# Side-chain requirements of a nanobody directed at a bacterial HEPN domain

The surface that the nanobody covers on its target, a bacterial HEPN domain-containing protein, is mostly helical, with a few loop residues. It presents aromatic and methionine side chains alongside charged ones.

Target sequence: MRDETVEWITQAEYDIDTAQAMFDAGRYIYSVFMSHLAIEKSLKAMVVEYLGEAPPKTHNLIYLLKLCKVELSDSQVRFIAQLNTAAVAIRYPDELKILIEQYPSSIAEKYLENAREVVKCLKQKAN

Starting nanobody: QVQLVESGGGLVQPGGSLRLSCAASRSLSSFDLMGWYRQAPGKERESVASHAEGLPPKYADSVKGRFTISRDNAKNTVYLQMNSLKPEDTAVYYCTTFSFRRRSVSWGQGTQVTVSS

In silico complex, binder last:
């Protein structure tokens, strides 16, 4: 792995730990947002490793996934698309109380578990 | 990049009180979540208290009724008032802040709290 790739992956793993800390605190929408950030950084790591270029300044996970052309399972790609949409809604909520109801612990737990697996999978593919 | 500096830790007897401070390098109104976490030696980091804009504070069950999170917007400072301290409260206490719009989480370097007779 390139040094920059290692740094991106290290930060992605730190963000997963933060997502876990937010989940454990019962702060589920923040856990989901940190899960998105972890996936973003791990995809940017793939752009650096495979293309040898600085990743684009974007938060769009689907764009990054297509750019780096890494192979993930269909369920992981669907998860990334769902997470991409969720992060936009969380960043600009019209009514925070309504948004919180859409992300109970069961939903946030699934997002965190899936995000952890994607980060692990992408780290392995960078080797 | 937000800098967070914790202070107010120290050695205290069981039943005593401490007030932790977390000075932020930005206005507190720029954060969506502010919180206190702690980590005892050999243990996982755990949430102690947190406050999200527009919602009541949340506390860990082990500290409810003893600890209070508060803020002073004029000083850009978050506080943790810790009363009726127990030896099991001994840990490094970390301040954290989160901003959706900045896409950032920040952690302080921590302040040691030791509760022993």
């Amino acid at each position: 792995m390139r040094d920059e790739t290692v740094e991106w992956i290290t930060q992605a793993e730190y963000d997963i730990d933060t997502a876990q800390a937010m989940f454990d605190a019962g702060r589920y929408i923040y856990s989901v947002f940190m899960s998105h950030l972890a996936i973003e950084k791990s995809l940017k790591a793939m752009v650096v490793e495979y293309l040898g270029e600085a990743p684009p300044k974007t938060h769009n996970l689907i764009y990054l996934l297509k750019l780096c052309k890494v192979e993930l399972s269909d369920s992981q790609v669907r998860f990334i698309a769902q997470l991409n949409t969720a992060a936009v809604a969380i960043r600009y909520p019209d009514e925070l109380k309504i948004l919180i109801e859409q992300y109970p612990s069961s939903i946030a737990e699934k997002y965190l578990e899936n995000a952890r697996e994607v980060v692990k999978c992408l780290k392995q593919k960078a080797n | 990049q937000v800098q967070l500096v914790e202070s107010g830790g120290g050695l205290v007897q069981p039943g005593g009180s401490l007030r932790l401070s977390c000075a932020a390098s930005r206005s507190l109104s720029s954060f969506d979540l502010m919180g206190w976490y702690r980590q005892a030696p050999g243990k996982e980091r755990e949430s102690v208290a947190s406050h999200a804009e527009g919602l009541p504070p949340k506390y860990a069950d082990s500290v409810k009724g003893r600890f209070t999170i508060s803020r002073d917007n004029a000083k850009n400072t978050v506080y943790l008032q810790m009363n009726s301290l127990k030896p099991e409260d001994t840990a490094v206490y970390y301040c954290t802040t989160f901003s959706f719009r900045r896409r950032s989480v920040s952690w302080g370097q921590g302040t040691q709290v030791t509760v022993s007779s």

All structures and outcomes described here are computed predictions, and none is a measurement. Numbering is sequential along each chain and follows no antibody scheme. Each step makes substitutions in the working design, the best binder up to that point, and is judged against it.

## 1. Positions 33 and 103

The first step changes L to F at position 33 and R to M at position 103. In CDR1, L33 rests on target M22, R27 and Y30. In CDR3, R103 touches target F33, hydrogen-bonds to H36 and H59, and forms a salt bridge with E40, close to the like-charged R91. What the pair produces is weaker predicted binding. The variant cannot be placed reliably, so neither substitution can be singled out.

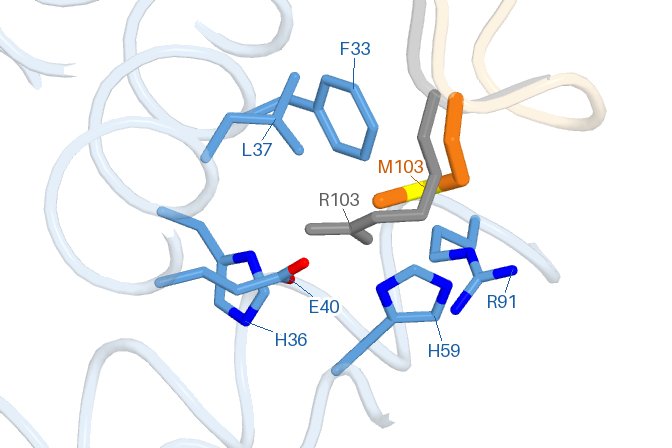
R to M at position 103, with the old side chain gray, the new one orange and target residues, including F33, E40 and H59, blue. Only one of the repeated predictions is pictured each time, with dashes for its possible hydrogen bonds; the text counts only contacts that most of the models share.

## 2. Positions 32 and 103

Here D to Y at position 32 accompanies R to T at position 103. Binder D32 touches target Y30 and makes a backbone hydrogen bond to it, while R103 reaches target H36, E40 and H59. With these substitutions, the binder's modelled hold loosens. No dependable structure emerges, although threonine is probably too short to replace arginine's contacts.

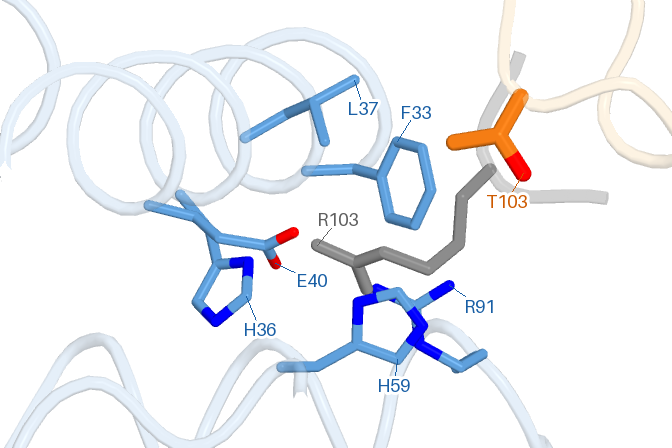
R to T at position 103, near target H36, E40 and H59.

## 3. Positions 32 and 33

Two neighbours that both touch target Y30 change together: D to I at position 32 and L to M at position 33. In this variant, the predicted association is weaker than in the working design. Its placement is uncertain, leaving the cause open.

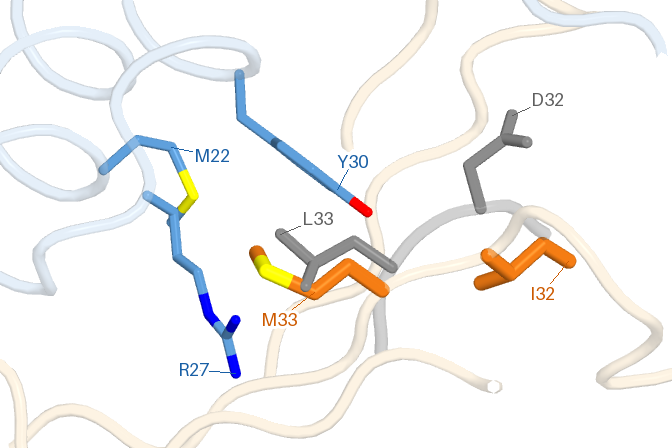
D to I at position 32 and L to M at position 33, with target M22, R27 and Y30.

## 4. Position 98

The substitution F to W at position 98 enlarges a CDR3 ring that lies against target Y30, F33 and M34. The result is weaker computed binding. The new contacts are unresolved, but tryptophan may be too bulky for this hydrophobic patch.

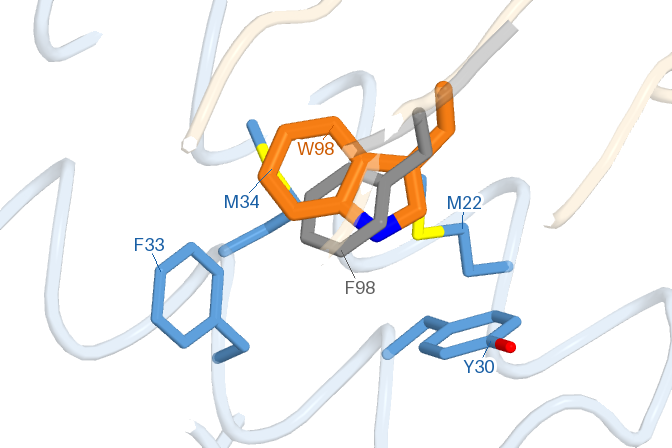
F to W at position 98, among target M22, Y30, F33 and M34.

## 5. Position 33

Changing L to I at position 33 reshapes the side chain that meets target M22, R27 and Y30. With isoleucine, the predicted grip slackens. No trustworthy arrangement is available, but since the two residues are isomers, shape plausibly matters here beyond hydrophobicity.

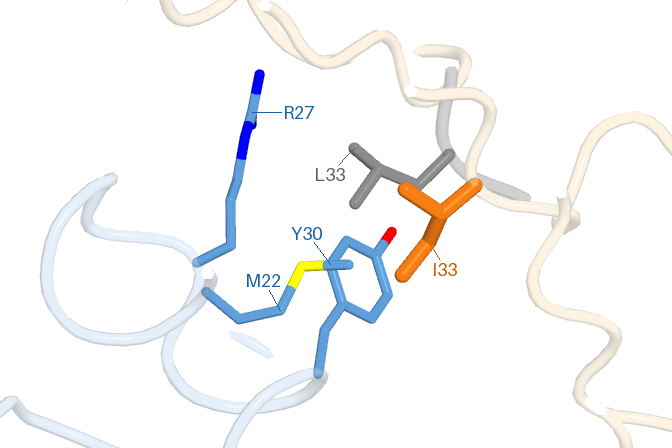
L to I at position 33, beside target M22, R27 and Y30.

## 6. Positions 56 and 98

This step combines P to Q at position 56 with F to R at position 98. The CDR2 proline only grazes target R27, whereas the phenylalanine sits against target Y30, F33 and M34. The variant is expected to bind less firmly than the working design. Its geometry is uncertain, though a charge among nonpolar residues would probably be costly.

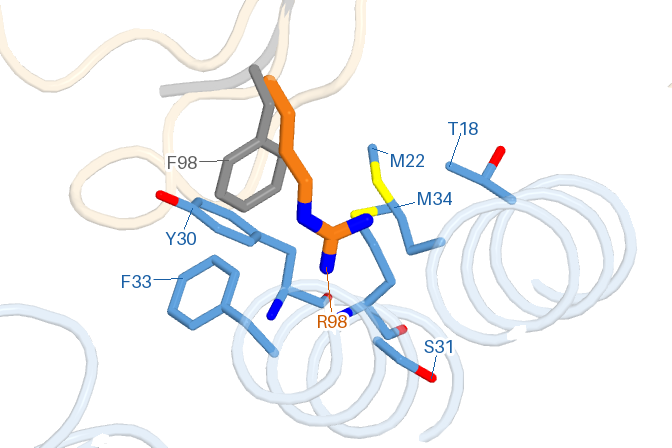
F to R at position 98, overlaid on the earlier design's pose, with target M22, Y30, F33 and M34.

## 7. Positions 32 and 58

The substitutions are D to E at position 32, beside target Y30, and K to V at position 58. The CDR2 lysine hydrogen-bonds to the backbone of target G26 and lies along R27 despite their like charges. Together they yield weaker predicted binding. Valine's side chain cannot make that hydrogen bond, but without a reliable complex this explanation is tentative.

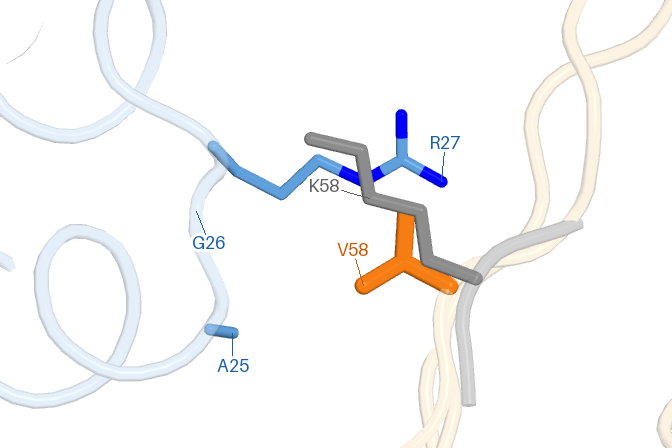
K to V at position 58, near target A25, G26 and R27.

## 8. Positions 51 and 58

Next come H to D at position 51, which scarcely reaches target R27, and K to E at position 58, which contacts target G26 and R27. With both acids, the computed hold loosens. The binder has no well-defined placement, and simply adding negative charge near the target arginine appears insufficient.

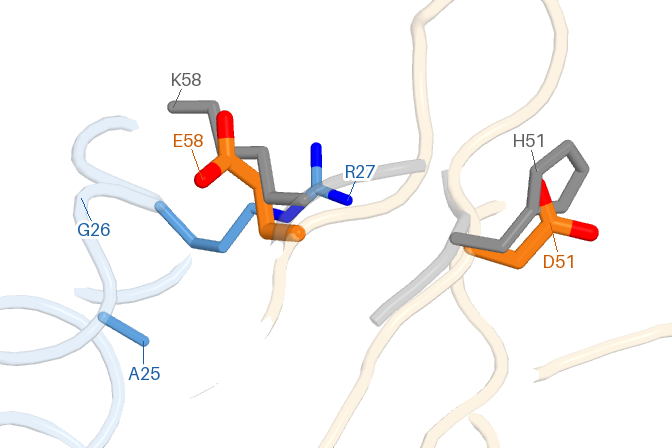
H to D at position 51 and K to E at position 58, with target A25, G26 and R27.

## 9. Positions 50 and 55

In CDR2, S to E at position 50 joins L to Y at position 55. The serine hydrogen-bonds to target R27, and the leucine touches target L96 and I100. Predicted attachment is weaker in this variant, so the starting sequence remains the working design. The modelled complex is too uncertain to show why.

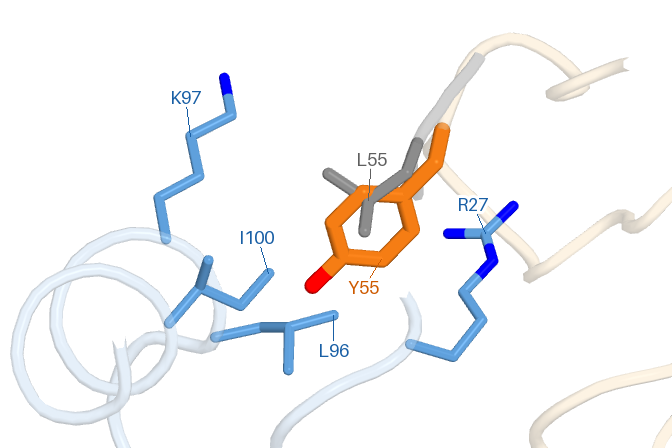
L to Y at position 55, overlaid on the earlier design's pose, with target R27, L96, K97 and I100.

## 10. Positions 55 and 105

This step makes L to E at position 55 and V to A at position 105. The leucine meets target L96 and I100, and the CDR3 valine meets target T18 and M34. What the pair produces is tighter predicted binding, and both are carried forward.

Binder E55 forms a salt bridge with target R27, A105 retains contact with target M34, and framework R45 now leans on target Y14. The charge pair is a plausible source of the gain, though this step cannot separate the substitutions.

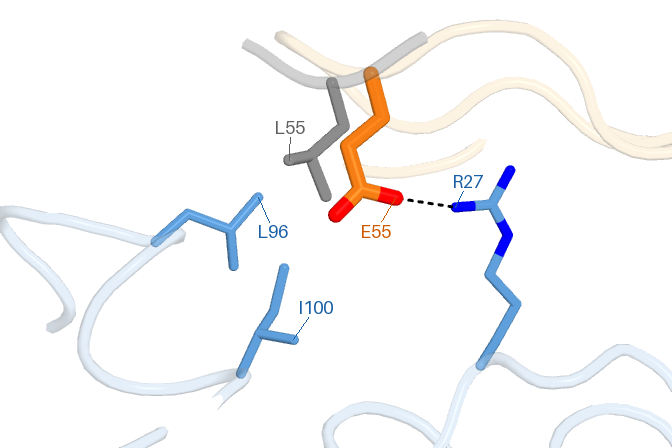
L to E at position 55, with target R27, L96 and I100.

## 11. Positions 98 and 103

Here F to L at position 98 is paired with R to M at position 103. The phenylalanine now contacts target M22, Y30, F33 and M34, while the arginine touches target F33 and L37 and bonds to H36, E40 and H59. With these substitutions, the modelled hold tightens, and both enter the working design.

Binder L98 keeps the same partners with less bulk. M103 trades the polar bonds for packing against target F33, H36, L37, H59 and R91. Binder R101 gains a backbone hydrogen bond to target R91, while D32 loses its own to target Y30. Either substitution could be responsible on this evidence.

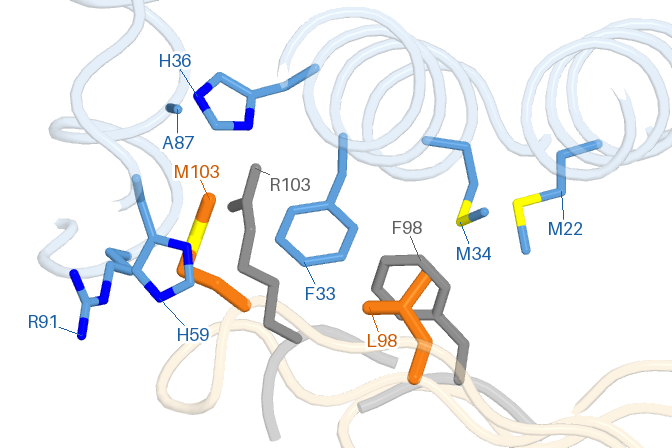
F to L at position 98 and R to M at position 103, with target M22, F33, M34, H59 and R91.

## 12. Position 100

The substitution F to L at position 100 removes a CDR3 ring lying against target Y30, F33 and I90. In this variant, predicted binding is far stronger than in the working design, which it replaces.

The leucine preserves those contacts and adds a backbone hydrogen bond to target R91. Framework Y37 hydrogen-bonds to the backbone of target A21 and leaves M22, while binder S47 and D32 settle against target A25 and Y30, respectively. Binder R45 releases target Y14 and T18. The smaller side chain may let the whole nanobody seat better.

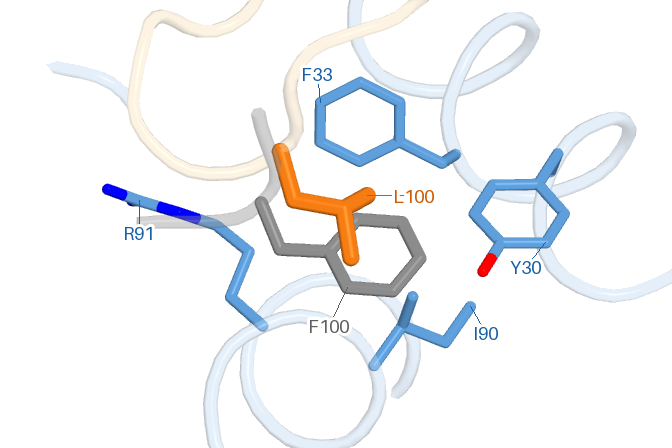
F to L at position 100, among target Y30, F33, I90 and R91.

## 13. Position 98

Changing L to F at position 98 restores the ring where leucine touches target M22, Y30, F33 and M34. This gives far weaker predicted binding, and leucine stays. Phenylalanine has the same neighbours, but binder Y37, S47 and A52 lose their respective links to target A21, A25 and R27, while R45 engages target Y14 and D17. The extra bulk seems to displace the binder, which also suggests that leucine contributes to the gain in step 11.

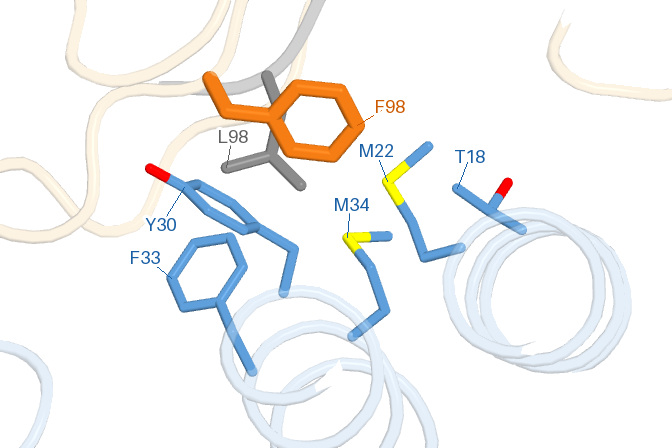
L to F at position 98, with target T18, M22, Y30, F33 and M34.

## 14. Position 50

Now S to E at position 50 is made alone, replacing the serine that hydrogen-bonds to target R27. With glutamate, the computed hold loosens greatly. E50 forms a salt bridge with that arginine, but the serine's hydrogen bonds disappear, as do the links from binder D32, Y37 and S47 to target Y30, A21 and A25. The longer side chain probably costs more in fit than its charge returns.

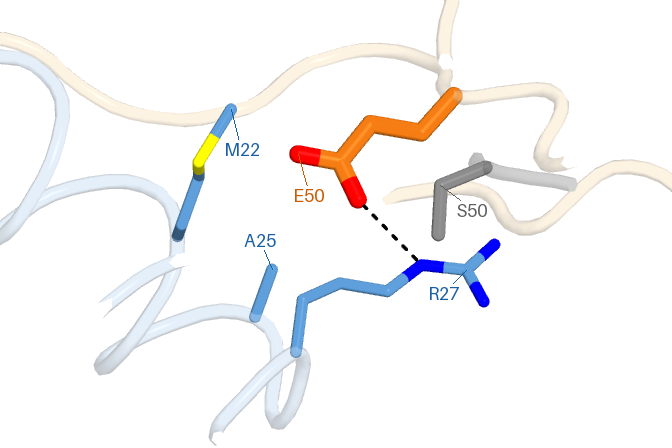
S to E at position 50, near target M22, A25 and R27.

## 15. Positions 50 and 99

This step couples S to Q at position 50, the hydrogen-bonding partner of target R27, with S to W at position 99, which only brushes target F33. The variant's predicted association is far weaker than the working design's. Neither new residue makes more than glancing contact, and binder Y37, S47 and A52 lose the same links as in step 13. Crowding at position 50 would fit both glutamine and glutamate, although the tryptophan may contribute.

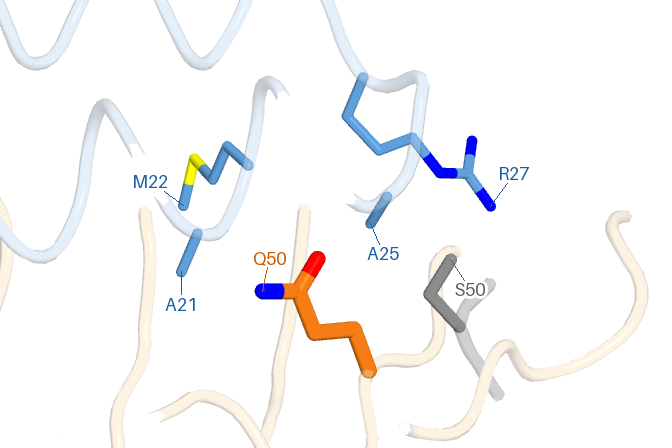
S to Q at position 50, with target A21, M22, A25 and R27.

## 16. Position 55

The substitution E to L at position 55 replaces a glutamate that pairs with target R27 and touches I100. What follows is far weaker modelled binding, so glutamate is retained. Leucine lies against target L96 and I100 but offers no salt bridge, and binder D32, L33 and Y37 each give up an interaction. This isolated change supports a role for the charge pair in step 10.

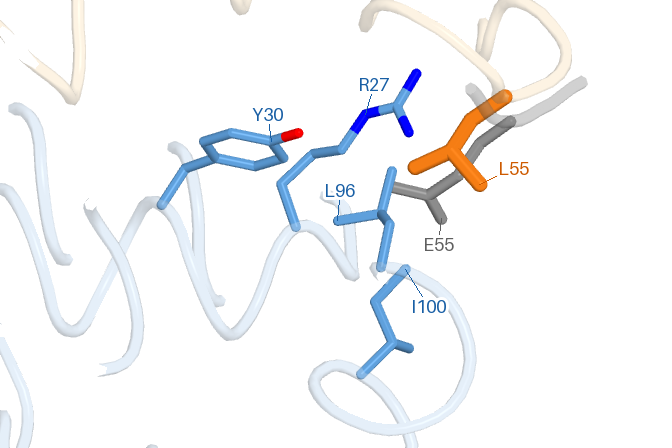
E to L at position 55, with target R27, Y30, L96 and I100.

## 17. Position 103

Changing M to R at position 103 replaces a methionine set against target F33, L37, H59 and R91. With arginine, the predicted hold tightens, and the substitution is kept.

The arginine touches target F33, H59 and R91 and hydrogen-bonds to H59, while binder R101 regains a backbone hydrogen bond to target R91. These bonds apparently outweigh the nearby like charge. The gain in step 11 may therefore arise despite the methionine.

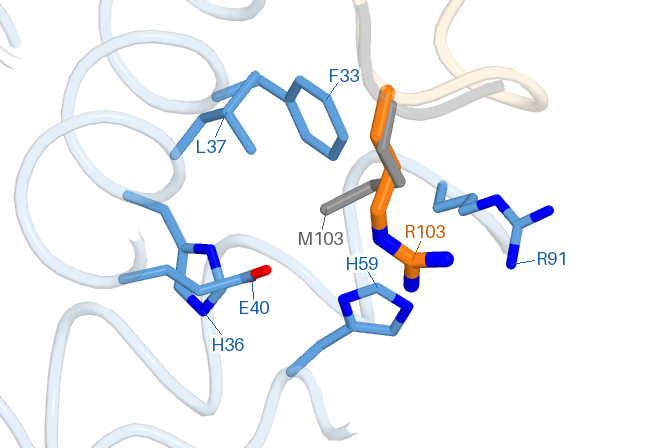
M to R at position 103, near target F33, L37, H59 and R91.

## 18. Position 32

The substitution D to Y at position 32 enlarges a residue resting on target Y30. In this variant, computed binding is far weaker than in the working design, and aspartate remains. The tyrosine meets target P93 instead. Binder L100 and R101 lose their backbone hydrogen bonds to target R91, and binder R103 leaves it for H36 and E40. The large ring may push CDR3 out of position.

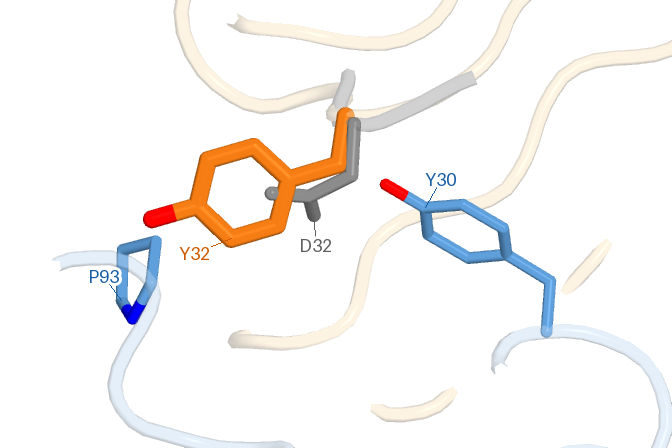
D to Y at position 32, with target Y30 and P93.

## The resulting design and the target's preferences

The best design is that of step 17, predicted to bind far better than the start and modelled with a confident interface. It carries L to E at position 55, F to L at positions 98 and 100, and V to A at position 105.

Final sequence: QVQLVESGGGLVQPGGSLRLSCAASRSLSSFDLMGWYRQAPGKERESVASHAEGEPPKYADSVKGRFTISRDNAKNTVYLQMNSLKPEDTAVYYCTTLSLRRRSASWGQGTQVTVSS

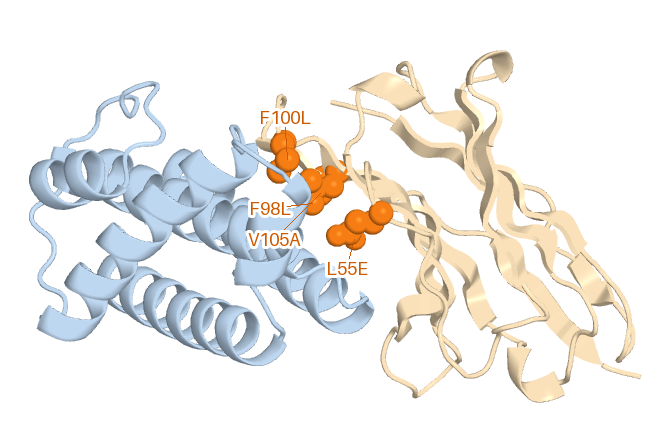
The final complex, with the target pale blue, the binder pale orange and side chains that differ from the start as orange spheres.

The predictions favor moderately sized aliphatic side chains over the target's hydrophobic patch of M22, Y30, F33, M34 and I90. Leucine is strongly preferred to phenylalanine at binder positions 98 and 100, and it also outperforms isoleucine at 33. Alanine is compatible with position 105, though its own effect is never isolated.

Around that patch, they favor precisely placed polar groups. Target R27 is best served by glutamate at binder position 55 and a small, hydrogen-bonding serine at 50. Arginine at 103 engages target H59, and the CDR3 backbone bonds to target R91. Aspartate at 32 and lysine at 58 are worth retaining, although the evidence for lysine comes only from paired substitutions.

The changes to avoid are large rings at binder positions 32, 98 and 100, longer side chains at 50, and loss of the acid at 55. Across these predictions, a new local contact counts for little when it disturbs the framework's fit against target A21 and A25 or draws CDR3 away from target R91.